# Editing an antibody Fv against a Tox-MPTase3 protein

The target was a Tox-MPTase3 domain-containing protein from Alphaproteobacteria, possibly a single domain of it. The site spanned a helix near the N-terminus, together with neighboring strands and loops.

Target sequence: MRMSFVDQALFRKFRTYVKDDMPEVAKVGKIRRAFQRYGQLDRASLERALRWGEQPTIDVTPLSGSYGEFVPTPGNNVIKIDTDLVRKFEAGTDLVKTRSGAKVHLAGVTILHEMIHWADNIDGTDYPGEEGEKFERMVYGKVLHL

Starting Fv: VH: QVQLQESGPGLVAPSQSLSITCTVSGFSLTSYVVNWVRQPPGKGLEWLGMIDTDGDTYYNSALKSRLSISKDNSKSQVFLKMNSLHTDDTARYYCARFTELFLRYWGQGTTVTVSS VL: DIVLTQSPASLSASVGETVTITCRASGNILRRLAWYQQKQGKSPQLLVYYANRLADGVPSRFSGSGSGTQYSLKINSLQPDDFGSYYCQHNFFPLTFGGGTKLEIK

The two are predicted to dock like this:
Amino acid sequence: MRMSFVDQALFRKFRTYVKDDMPEVAKVGKIRRAFQRYGQLDRASLERALRWGEQPTIDVTPLSGSYGEFVPTPGNNVIKIDTDLVRKFEAGTDLVKTRSGAKVHLAGVTILHEMIHWADNIDGTDYPGEEGEKFERMVYGKVLHL
Amino acid sequence: QVQLQESGPGLVAPSQSLSITCTVSGFSLTSYVVNWVRQPPGKGLEWLGMIDTDGDTYYNSALKSRLSISKDNSKSQVFLKMNSLHTDDTARYYCARFTELFLRYWGQGTTVTVSS
Amino acid sequence: DIVLTQSPASLSASVGETVTITCRASGNILRRLAWYQQKQGKSPQLLVYYANRLADGVPSRFSGSGSGTQYSLKINSLQPDDFGSYYCQHNFFPLTFGGGTKLEIK
Repeated sequence: MRMSFVDQALFRKFRTYVKDDMPEVAKVGKIRRAFQRYGQLDRASLERALRWGEQPTIDVTPLSGSYGEFVPTPGNNVIKIDTDLVRKFEAGTDLVKTRSGAKVHLAGVTILHEMIHWADNIDGTDYPGEEGEKFERMVYGKVLHL
Repeated sequence: QVQLQESGPGLVAPSQSLSITCTVSGFSLTSYVVNWVRQPPGKGLEWLGMIDTDGDTYYNSALKSRLSISKDNSKSQVFLKMNSLHTDDTARYYCARFTELFLRYWGQGTTVTVSS
Repeated sequence: DIVLTQSPASLSASVGETVTITCRASGNILRRLAWYQQKQGKSPQLLVYYANRLADGVPSRFSGSGSGTQYSLKINSLQPDDFGSYYCQHNFFPLTFGGGTKLEIK
């Protein structure tokens, strides 16, 4: 994963989270299986995508009515995340509970949700929307919201 | 009343080092990112680099080997250092602050001439 | 690195005319584009950000447009105070300015 210099400088807690914490997600067996199942992405490709400096790009931008967005066009490697959600992450106010009661960062959940669509789009055609929700139900027990 | 003001040496010899100080007021360096931009006489703007609130630095890739940006939060000062100067480094040097991802506040700039 | 190509490099126009300046990116910059005005001997001033949003205090005769790799700044009803240089700038990968457009009043 990579971010523009401007986003890195303005959202530094989020930059550190994407750089240092997101790669650790690949150590979670349930997350690897969910990416294999819903994103058609093997372990090695998931680990590479989560490595700092690799595609996809995380673009912090204002969104209307969503936490994140991936547009499934050929060759698109940009995942958008809502600026207000990233500001909540910076303030520590994006924490939500899974079905089991564990607290997770909704910003991180949103990145992984959109990564499912990015991964499925690598070979051309994608189903927008549903596979990200299936990922959340498998990993977190429900679709997560603030 | 956000203000930025650059101060520099004016005239510097080739192969030596340039040091410029940006003094800021009306905001904290712990809350805002400061950028450096230069403009050669009669030419366009060139981004040099920036320093974030933690002191992490980001540089123009073509100039990175010669640039160093640092700051002192308690003095409200940002520093630009450039080594191994060439006559092509003659320019007006600006510091500027982000607002909403873009450079809203600029200093007046300071002219540096690199000449024998 | 994404390069911005700005055109024209210079432009002469009369007061009251409408002018358009263009900025082309070598890759998609996702509307992360600003326009700056620099009057002779002054610091740059932000005019437009996010391709089409006017900065506070900028007259509505300035407008920005574009997406992807192609962007424009339009100045309607040119005033004497509008002469100077105009720069586009993206902040996607990394921060880069266009080469500038010098606007001279005829």

HC and LC mark the binder's heavy and light chains, and residues without a prefix belong to the target. Numbering is sequential along each chain. All structures and effects on binding were computed, and none was tested experimentally.

## Step 1: HC M50W/D52L/Y58W

HC M50 lay against F5 and A9, while HC D52 touched A9 and paired with R15. HC Y58 covered F5, Q8 and A9 and hydrogen-bonded to R15. This variant was expected to bind more weakly than the parent sequence. No reliable pose emerged, but removing an acid beside arginine may have contributed.

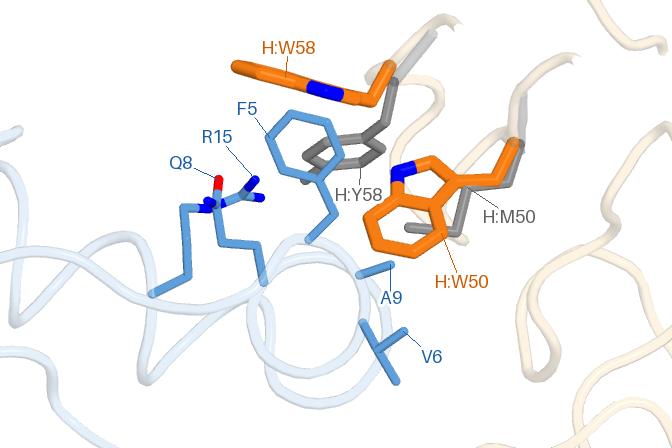
HC M50W/Y58W overlaid on the parent pose near F5, A9 and R15, with old side chains gray, new ones orange and target residues blue. Here and below, any dashes link polar atoms that lie close in one sampled model; some don't hold up in repeat predictions, and the text doesn't count them.

## Step 2: HC M50Y/Y58W and LC Y50L

HC M50 and HC Y58 shared the helix face at F5 and A9, and LC Y50 rested on P62. Modeling suggested that the binder lost much of its affinity. Its placement was uncertain, so crowding between the enlarged HC side chains was only a guess.

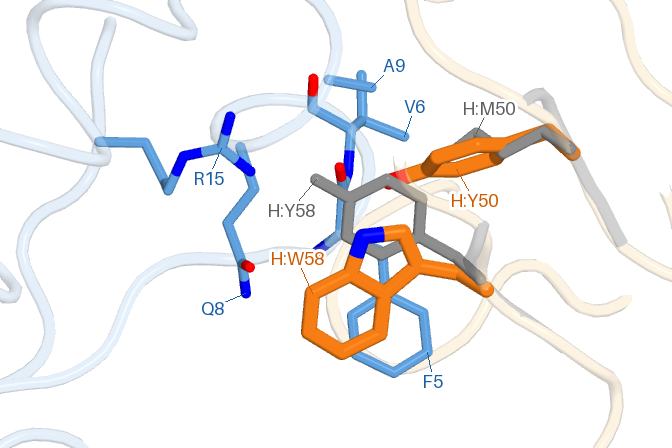
HC M50Y/Y58W overlaid on the parent pose near F5, Q8 and A9.

## Step 3: LC Y50E/N91Y

LC Y50 contacted P62, and LC N91, in CDR-L3, sat against V6. The predicted change in binding was a large decrease. The complex could not be modeled convincingly; perhaps tyrosine was too bulky beside V6, or glutamate suited the nonpolar proline poorly.

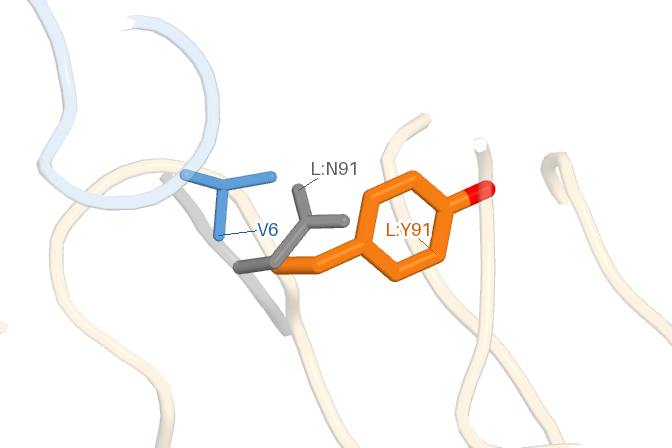
LC N91Y overlaid on the parent pose beside V6.

## Step 4: HC D54E/Y58W/E100N and LC L95Y

HC D54 formed a salt bridge with R12, HC Y58 lay along the helix, and LC L95 touched V6. HC E100 had no consistent partner. In this binder, the edits were predicted to reduce binding sharply. No dependable contacts could be read, though another large ring near V6 was a plausible cause.

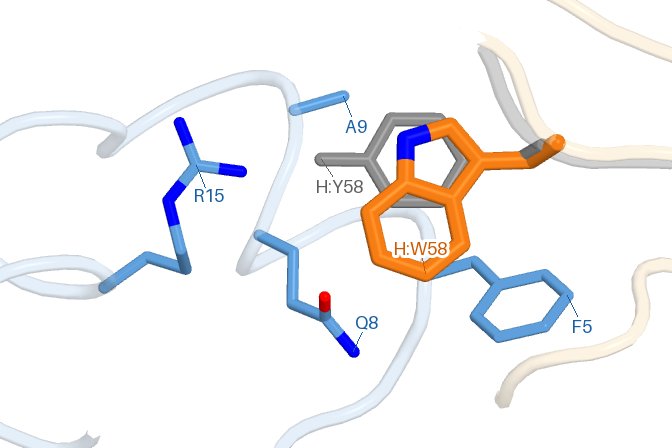
HC Y58W overlaid on the parent pose near F5, Q8, A9 and R15.

## Step 5: HC D54Y/D56L/Y59T and LC Y50E

HC D54 and HC D56, in CDR-H2, paired with R12 and R15 respectively. HC Y59 grazed F5, and LC Y50 met P62. Binding was expected to be far weaker than for the parent sequence. The pose was unresolved, but stripping acids from a loop facing arginines probably cost electrostatic attraction.

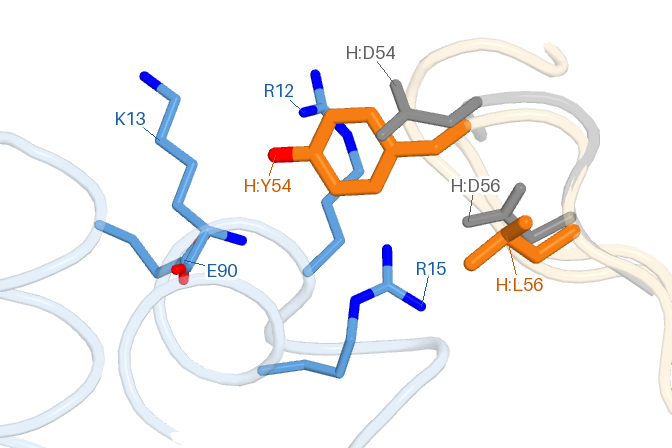
HC D54Y/D56L overlaid on the parent pose near R12, K13, R15 and E90.

## Step 6: HC F98E and LC F92R/L95F

HC F98, in CDR-H3, covered V6 and L10, while LC F92 touched T57 and LC L95 touched V6. Modeling suggested a large loss of affinity and gave no trustworthy pose. Burying charges where phenyl rings had been may have been costly. The starting Fv remained the parent sequence.

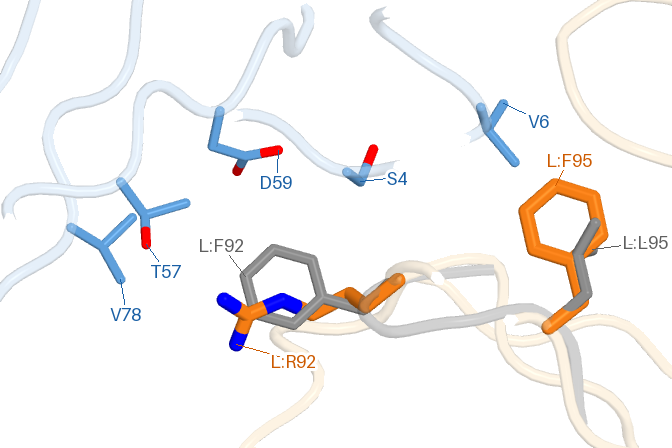
LC F92R/L95F overlaid on the parent pose near V6, T57 and V78.

## Step 7: LC L30Y/F93G/P94S

LC L30 lay on strand residues D59 and V78. LC F93 spread across R2, M3, S4 and T57, and LC P94 touched F5. The computed change in binding was a large increase, and this variant became the parent sequence.

The backbone of LC G93 now hydrogen-bonded to S4 and to the F5 backbone. LC S94 still touched F5, LC Y30 kept V78, and HC D52 gained contact with R12. A less constrained CDR-L3 probably let its main chain approach the start of the helix.

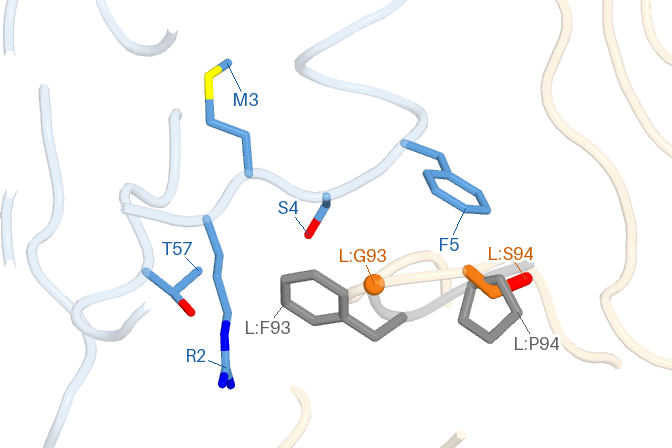
LC F93G/P94S with R2, M3, S4, F5 and T57.

## Step 8: LC R32G/Y50W/G93Y

LC R32 formed salt bridges with D7 and D59 and hydrogen-bonded to the V60 backbone. LC Y50 touched P62, and LC G93 held S4 and F5. These edits were predicted to reduce binding greatly. Without a reliable pose the cause stayed open, although glycine could not have replaced the arginine's link between helix and strand.

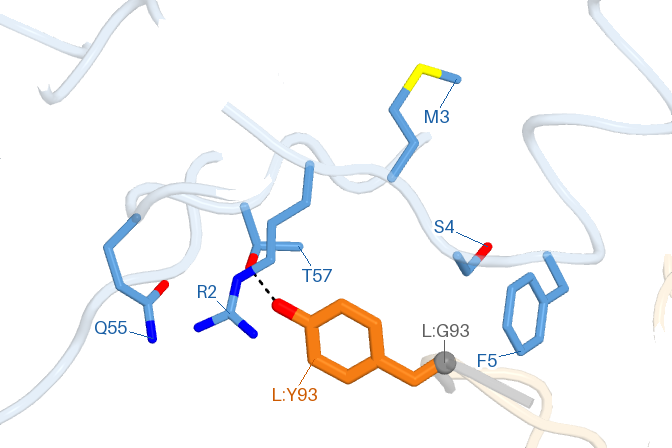
LC G93Y with S4, F5, Q55 and T57.

## Step 9: LC G93F/S94P

This reversion replaced LC G93, bonded to S4 and F5, and LC S94, which touched F5. Binding was expected to be weaker than for the parent sequence. The phenyl ring recovered its old contacts and LC F92 reached D59, but the backbone hydrogen bonds vanished. Since LC Y30 stayed, the CDR-L3 pair evidently mattered in step 7.

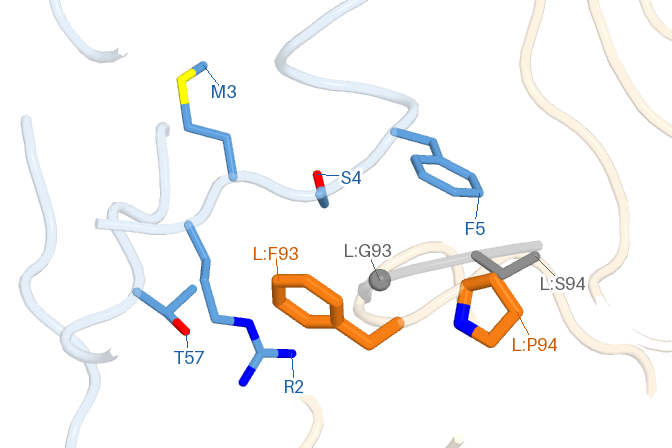
LC G93F/S94P with R2, M3, S4, F5 and T57.

## Step 10: LC Y30L/F92L/G93F/S94P

The same reversion beside S4 and F5 came with edits to LC Y30, on V78, and LC F92, on T57 and V78. Modeling suggested that affinity fell steeply. LC L30 regained D59, but the backbone bonds disappeared again, and LC L92 only brushed S4 and F5. Losing the ring against the strands probably deepened the loss.

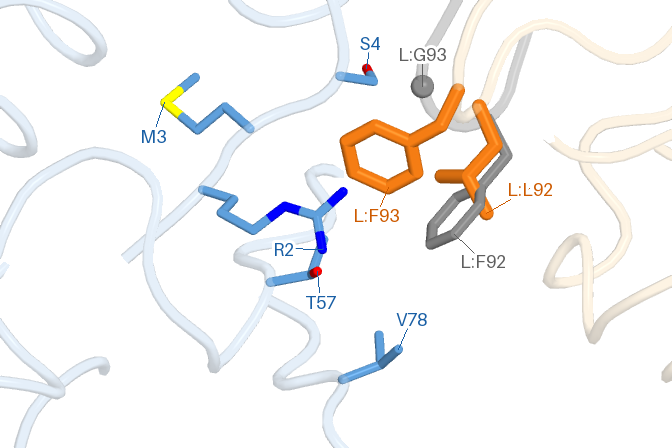
LC F92L/G93F with R2, M3, S4, T57 and V78.

## Step 11: LC R53Y/F92L

LC R53 skimmed P62, and LC F92 covered T57 and V78. The predicted effect on binding was a large decrease. LC Y53 found no stable partner, and LC L92 again left the strands. S4 exchanged its hydrogen bond to LC G93 for one to LC R32. Like step 10, this implicated the phenyl ring without isolating it.

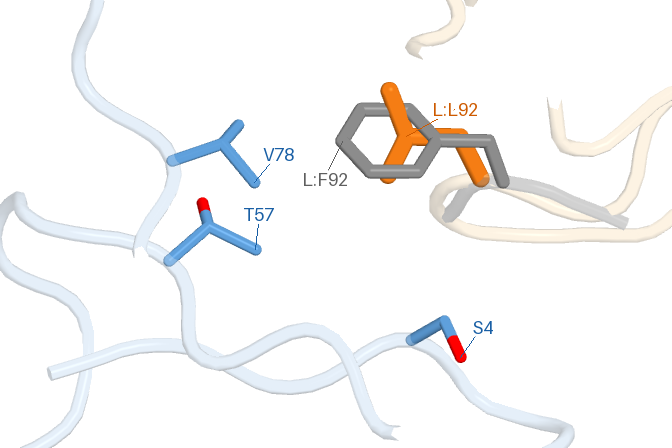
LC F92L with S4, T57 and V78.

## Step 12: HC Y58W/L101A

HC Y58 lay over F5, Q8 and A9, and HC L101 touched V6 and L10. In this binder, the pair was predicted to boost binding, and it was carried forward.

HC W58 extended the packing to R15, which gained a salt bridge with HC D52. These gains apparently outweighed the scant contact made by HC A101 and the lost bond between LC G93 and S4. The tryptophan's earlier poor showings may therefore have reflected its companion edits or the older parent sequence.

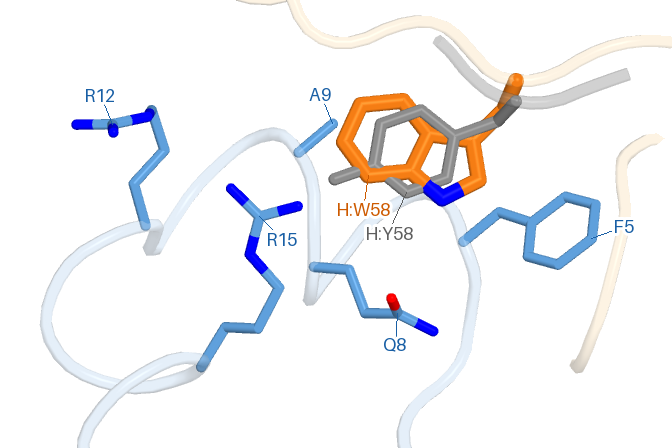
HC Y58W with F5, Q8, A9, R12 and R15.

## Step 13: HC D54E/F98I and LC R31E/L95I

HC D54 paired with R12, HC F98 covered V6 and L10, and LC L95 touched V6. LC R31 made no lasting contact. This variant was expected to bind more strongly, and it became the parent sequence.

LC E31 formed a salt bridge with K80, and the isoleucines preserved the hydrophobic contacts. HC E54 touched R12 without the ion pair. Elsewhere, HC W58 hydrogen-bonded to Q8 and LC G93 recovered S4. The charge reversal was a likely contributor, but was never tried alone.

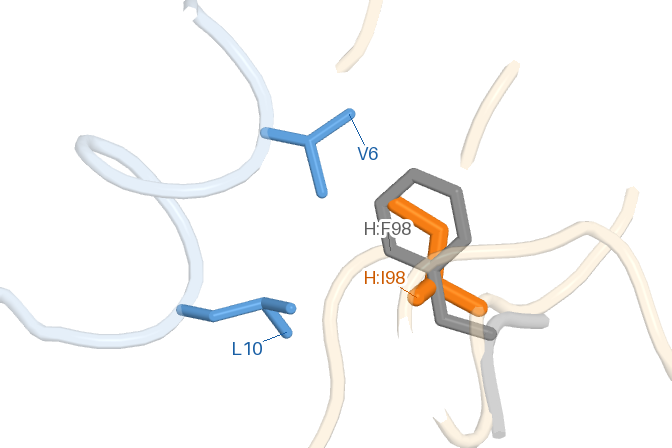
HC F98I with V6 and L10.

## Step 14: HC I98Y and LC G93Q

HC I98 sat on V6 and L10, and LC G93 bonded to S4 and F5. Modeling suggested that the binder roughly retained its affinity, so the parent sequence stayed. The new residues kept those contacts, showing that the backbone bonds did not require glycine. HC V33 reached L10 and HC E100 paired with R87, while HC M50 lost V6, with no evident net benefit.

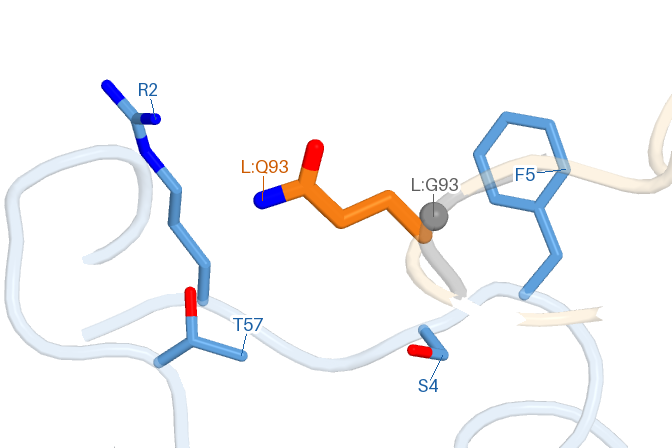
LC G93Q with R2, S4, F5 and T57.

## Step 15: HC E54Q and LC G93M

HC E54 leaned on R12, and LC G93 engaged S4 and F5. Predicted binding was essentially unchanged, and the edits were not kept. HC Q54 still touched R12, suggesting that this charge was dispensable. LC M93 preserved the backbone bonds and added contact with R2 and M3, perhaps offset by LC S94 leaving F5.

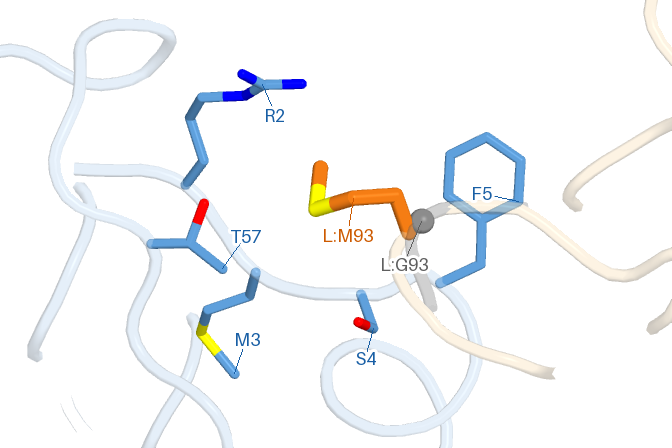
LC G93M with R2, M3, S4, F5 and T57.

## The resulting design

The best design came from step 13 and was predicted to bind far better than the start. It carried HC D54E/Y58W/F98I/L101A and LC L30Y/R31E/F93G/P94S/L95I.

Final Fv: VH: QVQLQESGPGLVAPSQSLSITCTVSGFSLTSYVVNWVRQPPGKGLEWLGMIDTEGDTWYNSALKSRLSISKDNSKSQVFLKMNSLHTDDTARYYCARITEAFLRYWGQGTTVTVSS VL: DIVLTQSPASLSASVGETVTITCRASGNIYERLAWYQQKQGKSPQLLVYYANRLADGVPSRFSGSGSGTQYSLKINSLQPDDFGSYYCQHNFGSITFGGGTKLEIK

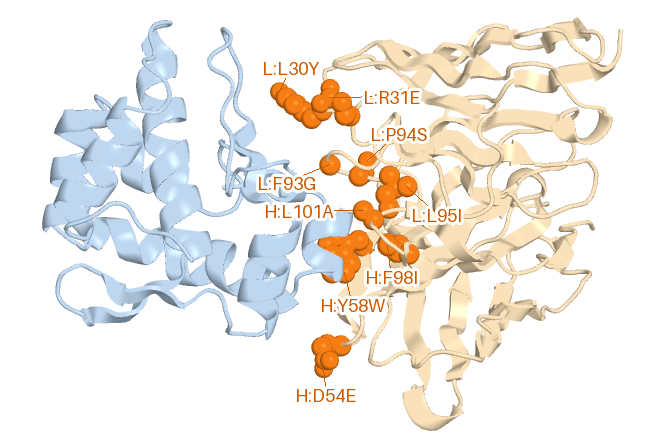
The final complex, with the target pale blue, the binder pale orange and side chains differing from the start as orange spheres.

## What the predictions favored

On the helix, the predictions favored hydrophobic cover for F5, V6, A9 and L10, supplied by HC M50, HC W58, HC I98 and LC I95. They also favored a CDR-L3 backbone able to hydrogen-bond to S4 and F5, which glycine, glutamine or methionine at LC 93 achieved alongside LC S94. Beyond the helix, the preferred designs placed aromatic LC F92 on T57 and V78, LC Y30 on V78 and N76, and LC Y50 on P62. Their charges were complementary, with HC D52 and HC D56 facing R12 and R15, LC R32 facing D7 and D59, and LC E31 facing K80.

The models disfavored LC F93 together with LC P94, and leucine at LC 92. More tentatively, since those edits came in groups without reliable poses, they argued against removing LC R32 or the acids at HC 52 and 56, putting a charge at HC 98, or placing large rings at LC 91 or 95.